Editing a minibinder against a STAS domain

The binder covers a largely hydrophobic patch on a STAS domain-containing protein from an Anaerolineae bacterium. Two target helices and their neighboring loops form this surface, with a phenylalanine, serines and an arginine along its border. The 93-residue binder lays its second helix across the patch, supported by its fourth.

Target sequence: MTDPVPTIEVKRLERCDLFILHGRIDSSKAPEVEAAFKSVTDQGRFRFVLDMSDVAFVSSAFLRVLMTNHKLAKRFNRGNVYLAAMSPKIVDVLELAGILEMFQIFDSATDAVGAC

Starting binder: MLTLNEAFDEVAKELAEEIIEKEGEGLSPEQKELAKQVIQFLFSMLQDEFVEKYKEYLGKLSDEEAKKKVREFLKAQPEVYKEIRKKLERLRQ

The two are predicted to dock like this:
């Protein structure tokens, strides 16, 4: 067994912070995602790209983390949470939850970073 | 011993399962799982309010007592149940 892939990787880019998420983001993993956001917002940065290309599942706790940081980011000029490369199943979750339209959605993280 | 947040999460999951068992007729297994996730999310929007209301009980309740308070709190929220039913109807088309 190789070492586990991290739940979330954070890369600081010129105009935003890129969060690369991996695997099943269940309730046990949501605190790691929340901590990643906090580490960036504590430094006064509020533009995020979430690369979800390797995400198979999200929990309700993850959706709450998304909403918290969406609301926080929107309080700041040019703050935003961009969602990239979501599978159709993940899109369905956000759509049924009624929050999909709150986010700018991109087919790829590259496109989302380009929009920063 | 569960924290208030952990008790909330467990009860929200239990209630979501109960709701789908009773009201999930006609939904596929995938739709039931989707609905359970969304129901838990809708309940979680009330989580901070619950924890704030009961923070003085932190460390003073057994797991069962904490879960009972969560269940009573959530069942007293008619607006969230109305929203849940709207979501189930949307899945049925």
């Amino acid at each position: 067994m190789t070492d586990p892939v991290p739940t979330i990787e954070v890369k600081r880019l010129e105009r935003c912070d890129l969060f690369i998420l991996h695997g099943r983001i269940d309730s046990s993993k949501a605190p790691e995602v929340e901590a990643a956001f906090k580490s960036v917002t504590d430094q006064g940065r509020f533009r995020f790209v979430l690369d979800m290309s390797d995400v198979a599942f999200v929990s309700s706790a993850f959706l709450r983390v998304l909403m918290t940081n969406h609301k926080l980011a929107k309080r700041f000029n040019r703050g935003n949470v961009y969602l990239a490369a979501m599978s159709p199943k993940i899109v369905d979750v956000l759509e049924l939850a009624g929050i999909l339209e709150m986010f700018q959605i991109f087919d790829s993280a590259t496109d989302a970073v380009g929009a920063c | 011993m569960l924290t208030l947040n952990e008790a909330f999460d467990e009860v929200a999951k239990e209630l979501a399962e109960e709701i789908i068992e009773k009201e999930g007729e006609g939904l596929s297994p995938e739709q039931k799982e989707l609905a359970k996730q969304v129901i838990q999310f809708l309940f979680s929007m009330l989580q901070d309010e619950f924890v704030e209301k009961y923070k003085e009980y932190l460390g003073k309740l057994s797991d069962e007592e904490a879960k009972k308070k969560v269940r009573e709190f959530l069942k007293a929220q008619p607006e969230v149940y109305k929203e849940i039913r709207k979501k189930l109807e949307r899945l049925r088309q």

All structures and binding effects here are computed, and only experiments could confirm them. Each step is compared with the working design, meaning the best one so far.

Step 1 combines E6Q and L34K. Binder E6, on the first helix, has no stable target contact, while L34, on the second, rests against target D92, V93 and L96. The modelled interaction stays about the same, so neither edit is kept. K34 retains only L96, and binder F41 picks up target R64. Lysine's long hydrocarbon stem may partly stand in for leucine.

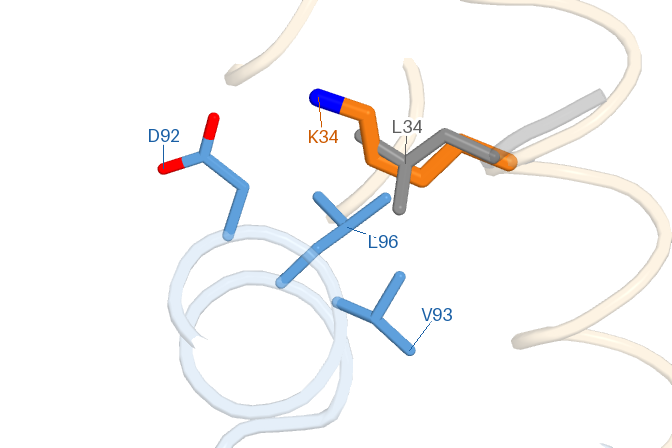
L34K beside target D92, V93 and L96, with the old side chain gray, the new one orange and target residues blue. These views use one predicted model apiece and draw its polar contacts as dashes; some don't hold up in repeat predictions, and the text doesn't count them.

Step 2 makes Q40E and F41Y in the middle of the second helix. Q40 grazes target S60, and F41 sits among S60, L63, M67, A97 and I99. The modelled interaction gets stronger, and both edits enter the working design. E40 still only grazes S60, while Y41 trades M67 for R64. Tyrosine plausibly suits a hydrophobic site with a polar rim, but either edit could be responsible.

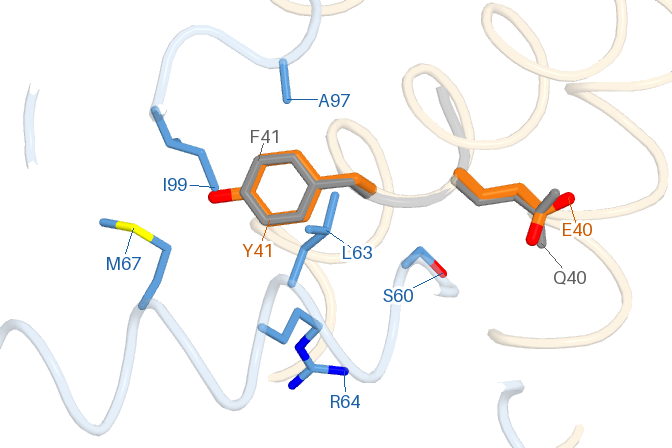
F41Y and Q40E with target S60, L63, R64, M67, A97 and I99.

Step 3 tries Q37N, shortening a binder side chain that lies against target F57. The modelled interaction becomes much weaker. N37 only brushes F57 and V93, which suggests that glutamine's extra methylene helps it settle against the aromatic ring.

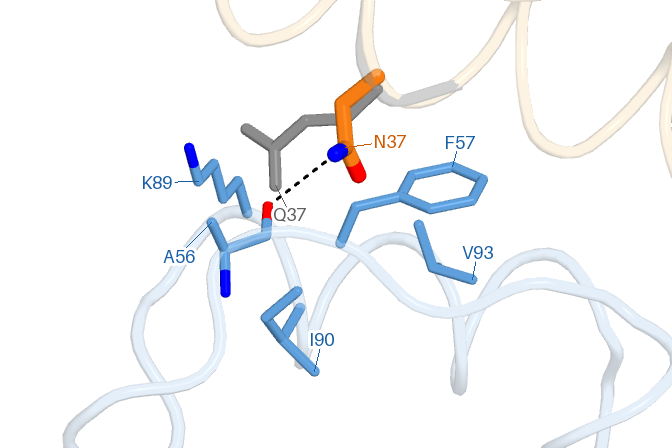
Q37N near target F57, K89 and V93, with the old binder laid onto the new pose.

Step 4 is V51M, further along the second helix, where valine has no lasting contact with the target. There is no real change in the modelled interaction, and valine stays. Methionine finds no partner either, so the position seems to lie outside the interface.

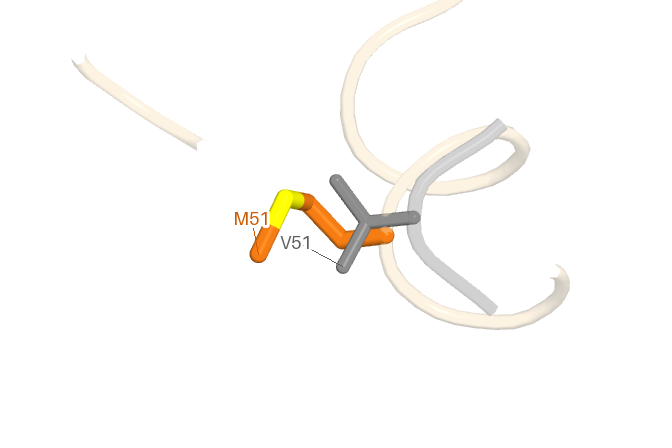
V51M, with no target residue close enough to draw.

In step 5, Y41D replaces the ring that contacts target S60, L63, R64, A97 and I99. The modelled interaction is far weaker, and no reliable binding arrangement emerges. Aspartate probably fails to fill the space that phenylalanine and tyrosine occupy, and burying its charge among hydrophobic residues would be costly.

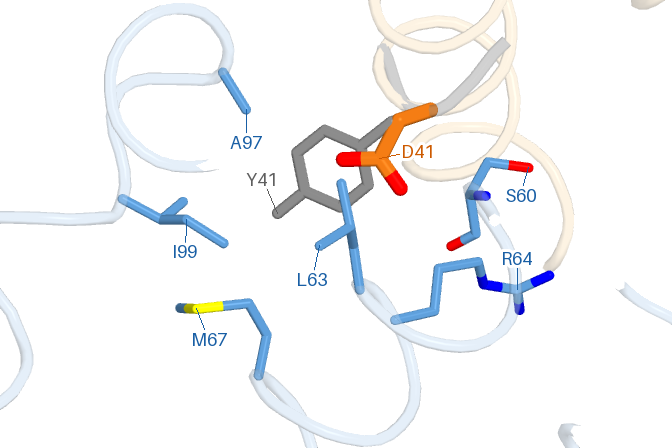
Y41D laid onto the earlier pose, with target S60, L63, R64, M67, A97 and I99.

Step 6 makes E40L, where the glutamate lightly touches target S60. This weakens the modelled interaction. Leucine touches S60 just as lightly, while binder E33 gains target F57, and Q37 gains S59 and a hydrogen bond to the S60 backbone. Those gains don't explain the loss, though this border position may prefer a polar group.

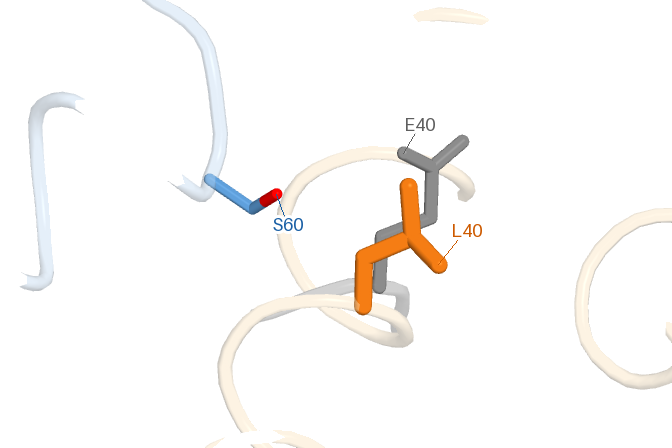
E40L next to target S60.

Step 7 brings in Q47W. The binder's glutamine lies along target R64 and hydrogen-bonds to it. The modelled interaction comes out weaker. Tryptophan can stack on arginine in principle, but here it hardly reaches R64, and the lost hydrogen bond is a likely cost.

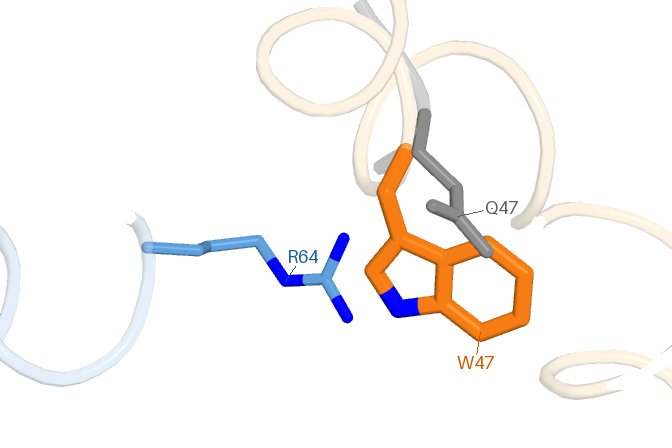
Q47W next to target R64.

Step 8 is L34M, at the leucine that contacts target D92, V93 and L96. The modelled interaction strengthens, and M34 joins E40 and Y41 in the working design. Methionine keeps the same partners, and its flexible chain may fit them more comfortably. Binder E33 now meets F57, and Q37 adds S59 and the S60 backbone hydrogen bond, although these also appeared with E40L and cannot be the whole explanation.

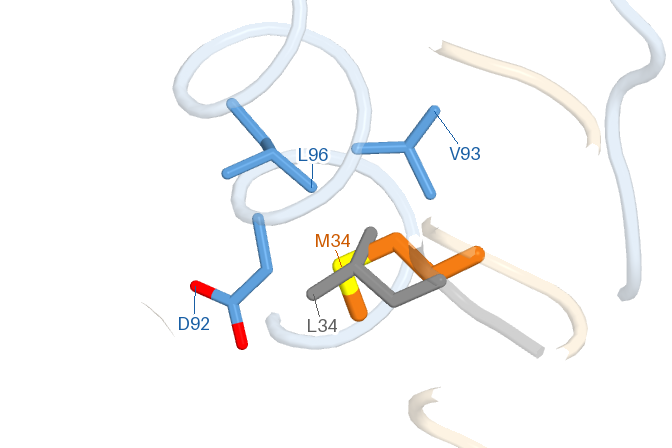
L34M against target D92, V93 and L96.

Step 9 pairs Q37M with K87Y. Q37 contacts target F57 and S59 and bonds to the S60 backbone, while K87, on the fourth helix, leans on L96 and bonds to its backbone. The modelled interaction gets much weaker. The binder docks differently, with M37 against R64, M67 and T68, and Y87 touching G98 and bonding to the A97 backbone. The original hydrogen bonds may have helped hold it in register.

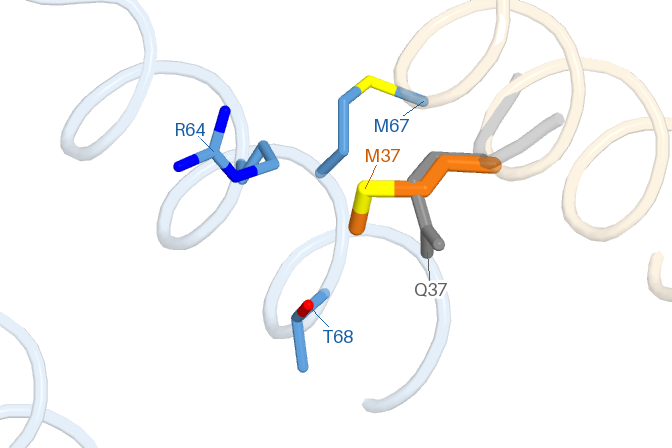
Q37M with target R64, M67 and T68, the old binder laid onto the new pose.

Step 10 changes the same residues with Q37F and K87R, again replacing the partners of target F57, S59, S60 and L96. The result is a far weaker modelled interaction. The binder shifts, putting F37 among L63, R64, M67, A97 and I99, the site Y41 occupies in the working design. R87 only skims L96, A97 and G98. M34 exchanges D92 and L96 for S60 and L63, E33 leaves F57, and E40 forms a salt bridge with R64. The new ring may compete for the hydrophobic site, though its effect can't be separated from that of K87R.

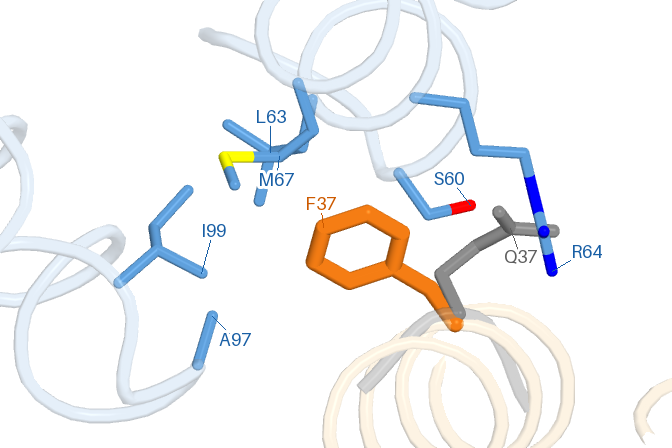
Q37F with target L63, R64, M67, A97 and I99, the old binder laid onto the new pose.

Step 11 makes A35G and Q37S. Binder A35 has marginal contact with target L96, and Q37 spans F57, S59 and S60. The modelled interaction weakens. G35 has no consistent contact, and S37 keeps S59 and bonds to the V58 backbone but loses F57 and S60. Binder E33 gains a salt bridge with target R24, while L91 loses L96. Glycine may also loosen the helix. Serine is smaller than asparagine, yet this loss is milder than with Q37N, so length alone doesn't explain position 37.

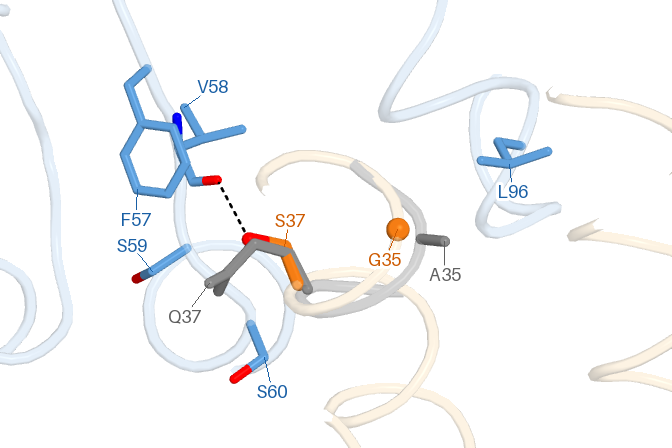
Q37S and A35G with target F57, V58, S59, S60 and L96.

Step 12 tries A35E alone, at the alanine just within reach of target L96. The modelled interaction weakens sharply. The binder adopts another pose, in which E35 has no stable partner. A larger, charged side chain may be hard to accommodate beside L96 in the original arrangement.

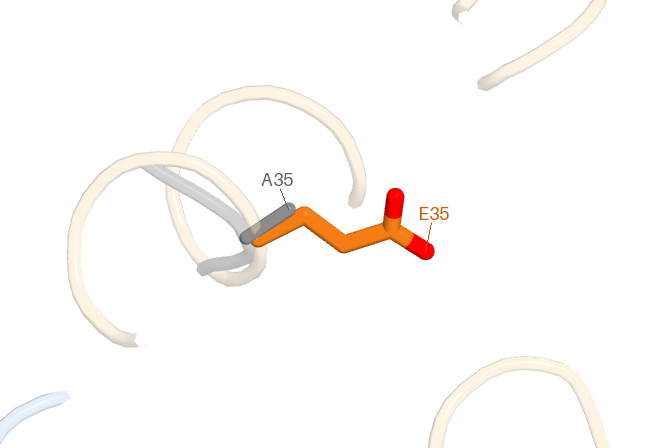
A35E with the old binder laid onto the new pose and no target residue close enough to draw.

Step 13 combines E33W and M34Y. Binder E33 rests on target F57, and M34 on D92, V93 and L96. Here the modelled interaction is much weaker. W33 contacts F57 and V93, while Y34 contacts K89 and V93, giving up D92 and L96. Q37 also loses F57, and Q47 loses its hydrogen bond to R64. Adjacent bulky rings may keep the helix from seating properly.

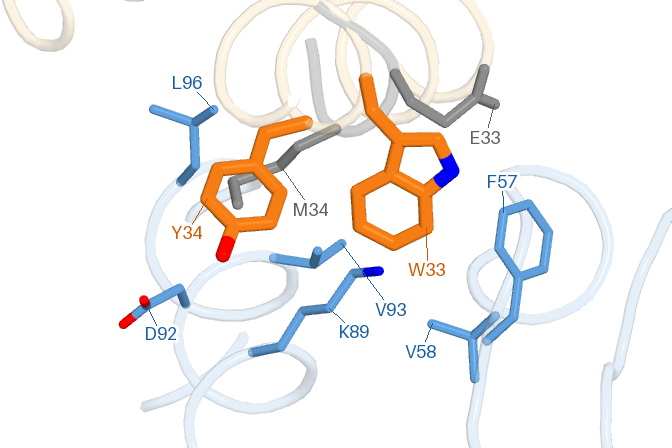
M34Y and E33W with target F57, K89, D92, V93 and L96.

Step 14 makes E40Y and S44Q, a helical turn apart. In the working design E40 now hydrogen-bonds to target S60, and S44 grazes R64. The modelled interaction becomes far weaker, with no dependable pose from which to read contacts. Crowding near S60 or loss of the glutamate's hydrogen bond could be the cause.

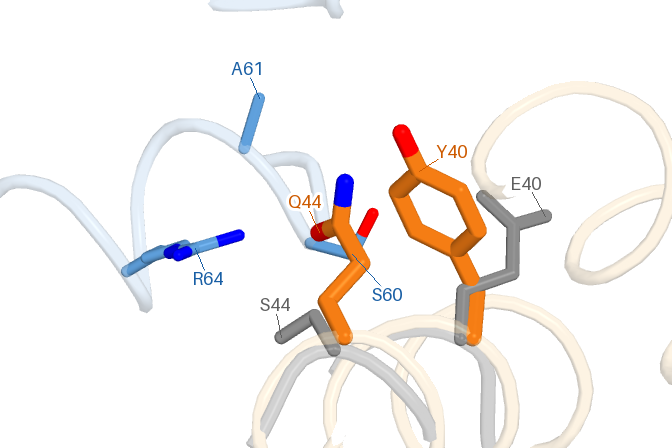
S44Q and E40Y laid onto the earlier pose, with target S60, A61 and R64.

Step 15 pairs K13T with S44D. Binder K13, on the first helix, makes no regular target contact, and S44 sits at the fringe of target R64. The pair gives a weaker modelled interaction. T13 stays clear of the target, and D44 only brushes S60 and R64, forming no salt bridge. The contacts leave this loss unexplained, and either edit could contribute.

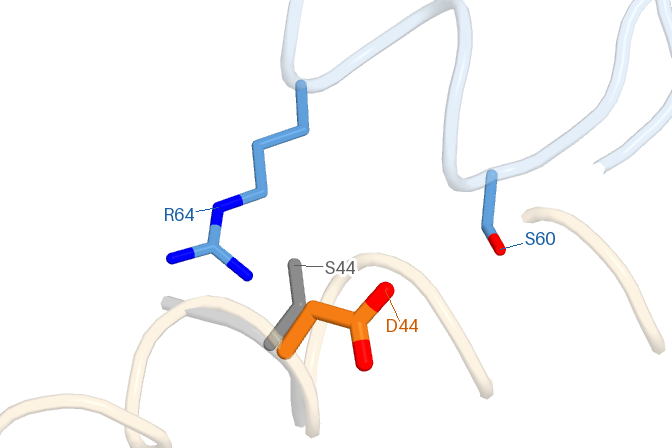
S44D near target S60 and R64.

Step 16 makes E33F and M34N, replacing the binder residues that lie against target F57 and against D92, V93 and L96, respectively. The modelled interaction ends up much weaker. F33 keeps F57 and binder K87 gains A97, but N34 holds only V93. As with M34Y, L96 is lost, whereas leucine, lysine and methionine all reach it. That hints at its importance, though both losing variants also put a ring at 33.

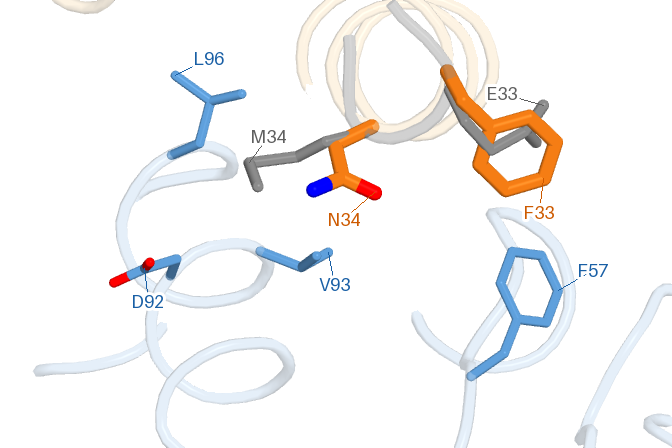
M34N and E33F with target F57, D92, V93 and L96.

The best design overall is the one from step 8. It carries L34M, Q40E and F41Y, and its modelled interaction is much stronger than the starting binder's, with a confidently predicted interface.

Final binder: MLTLNEAFDEVAKELAEEIIEKEGEGLSPEQKEMAKQVIEYLFSMLQDEFVEKYKEYLGKLSDEEAKKKVREFLKAQPEVYKEIRKKLERLRQ

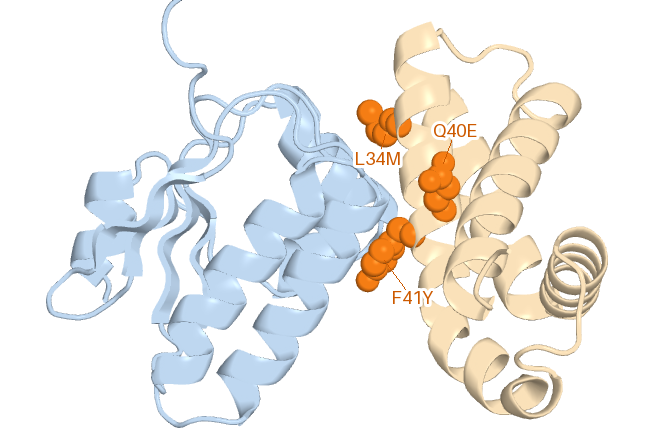
The final complex, with the target pale blue, the binder pale orange and side chains that differ from the start as orange spheres.

For this target, the predictions favor a hydrophobic center with well-placed polar groups around it. Binder position 41 suits an aromatic ring, which in the final design meets target S60, L63, R64, M67, A97 and I99. Position 34 suits a long, flexible side chain that reaches target L96, with methionine best among those tried. Binder V38, K87 and L91 also surround L96, though none is tested alone.

Along the border, the predictions favor glutamine at 37 for target F57 and the S60 backbone, glutamate at 40 for S60, and glutamine at 47 for R64, which also forms a salt bridge with the unedited binder D48. They argue against aspartate at 41, glutamate at 35, asparagine at 37, leucine at 40 and tryptophan at 47. Rings at 33, 34, 37 or 40 and replacements for S44 also look unfavorable, although that evidence comes only from paired edits.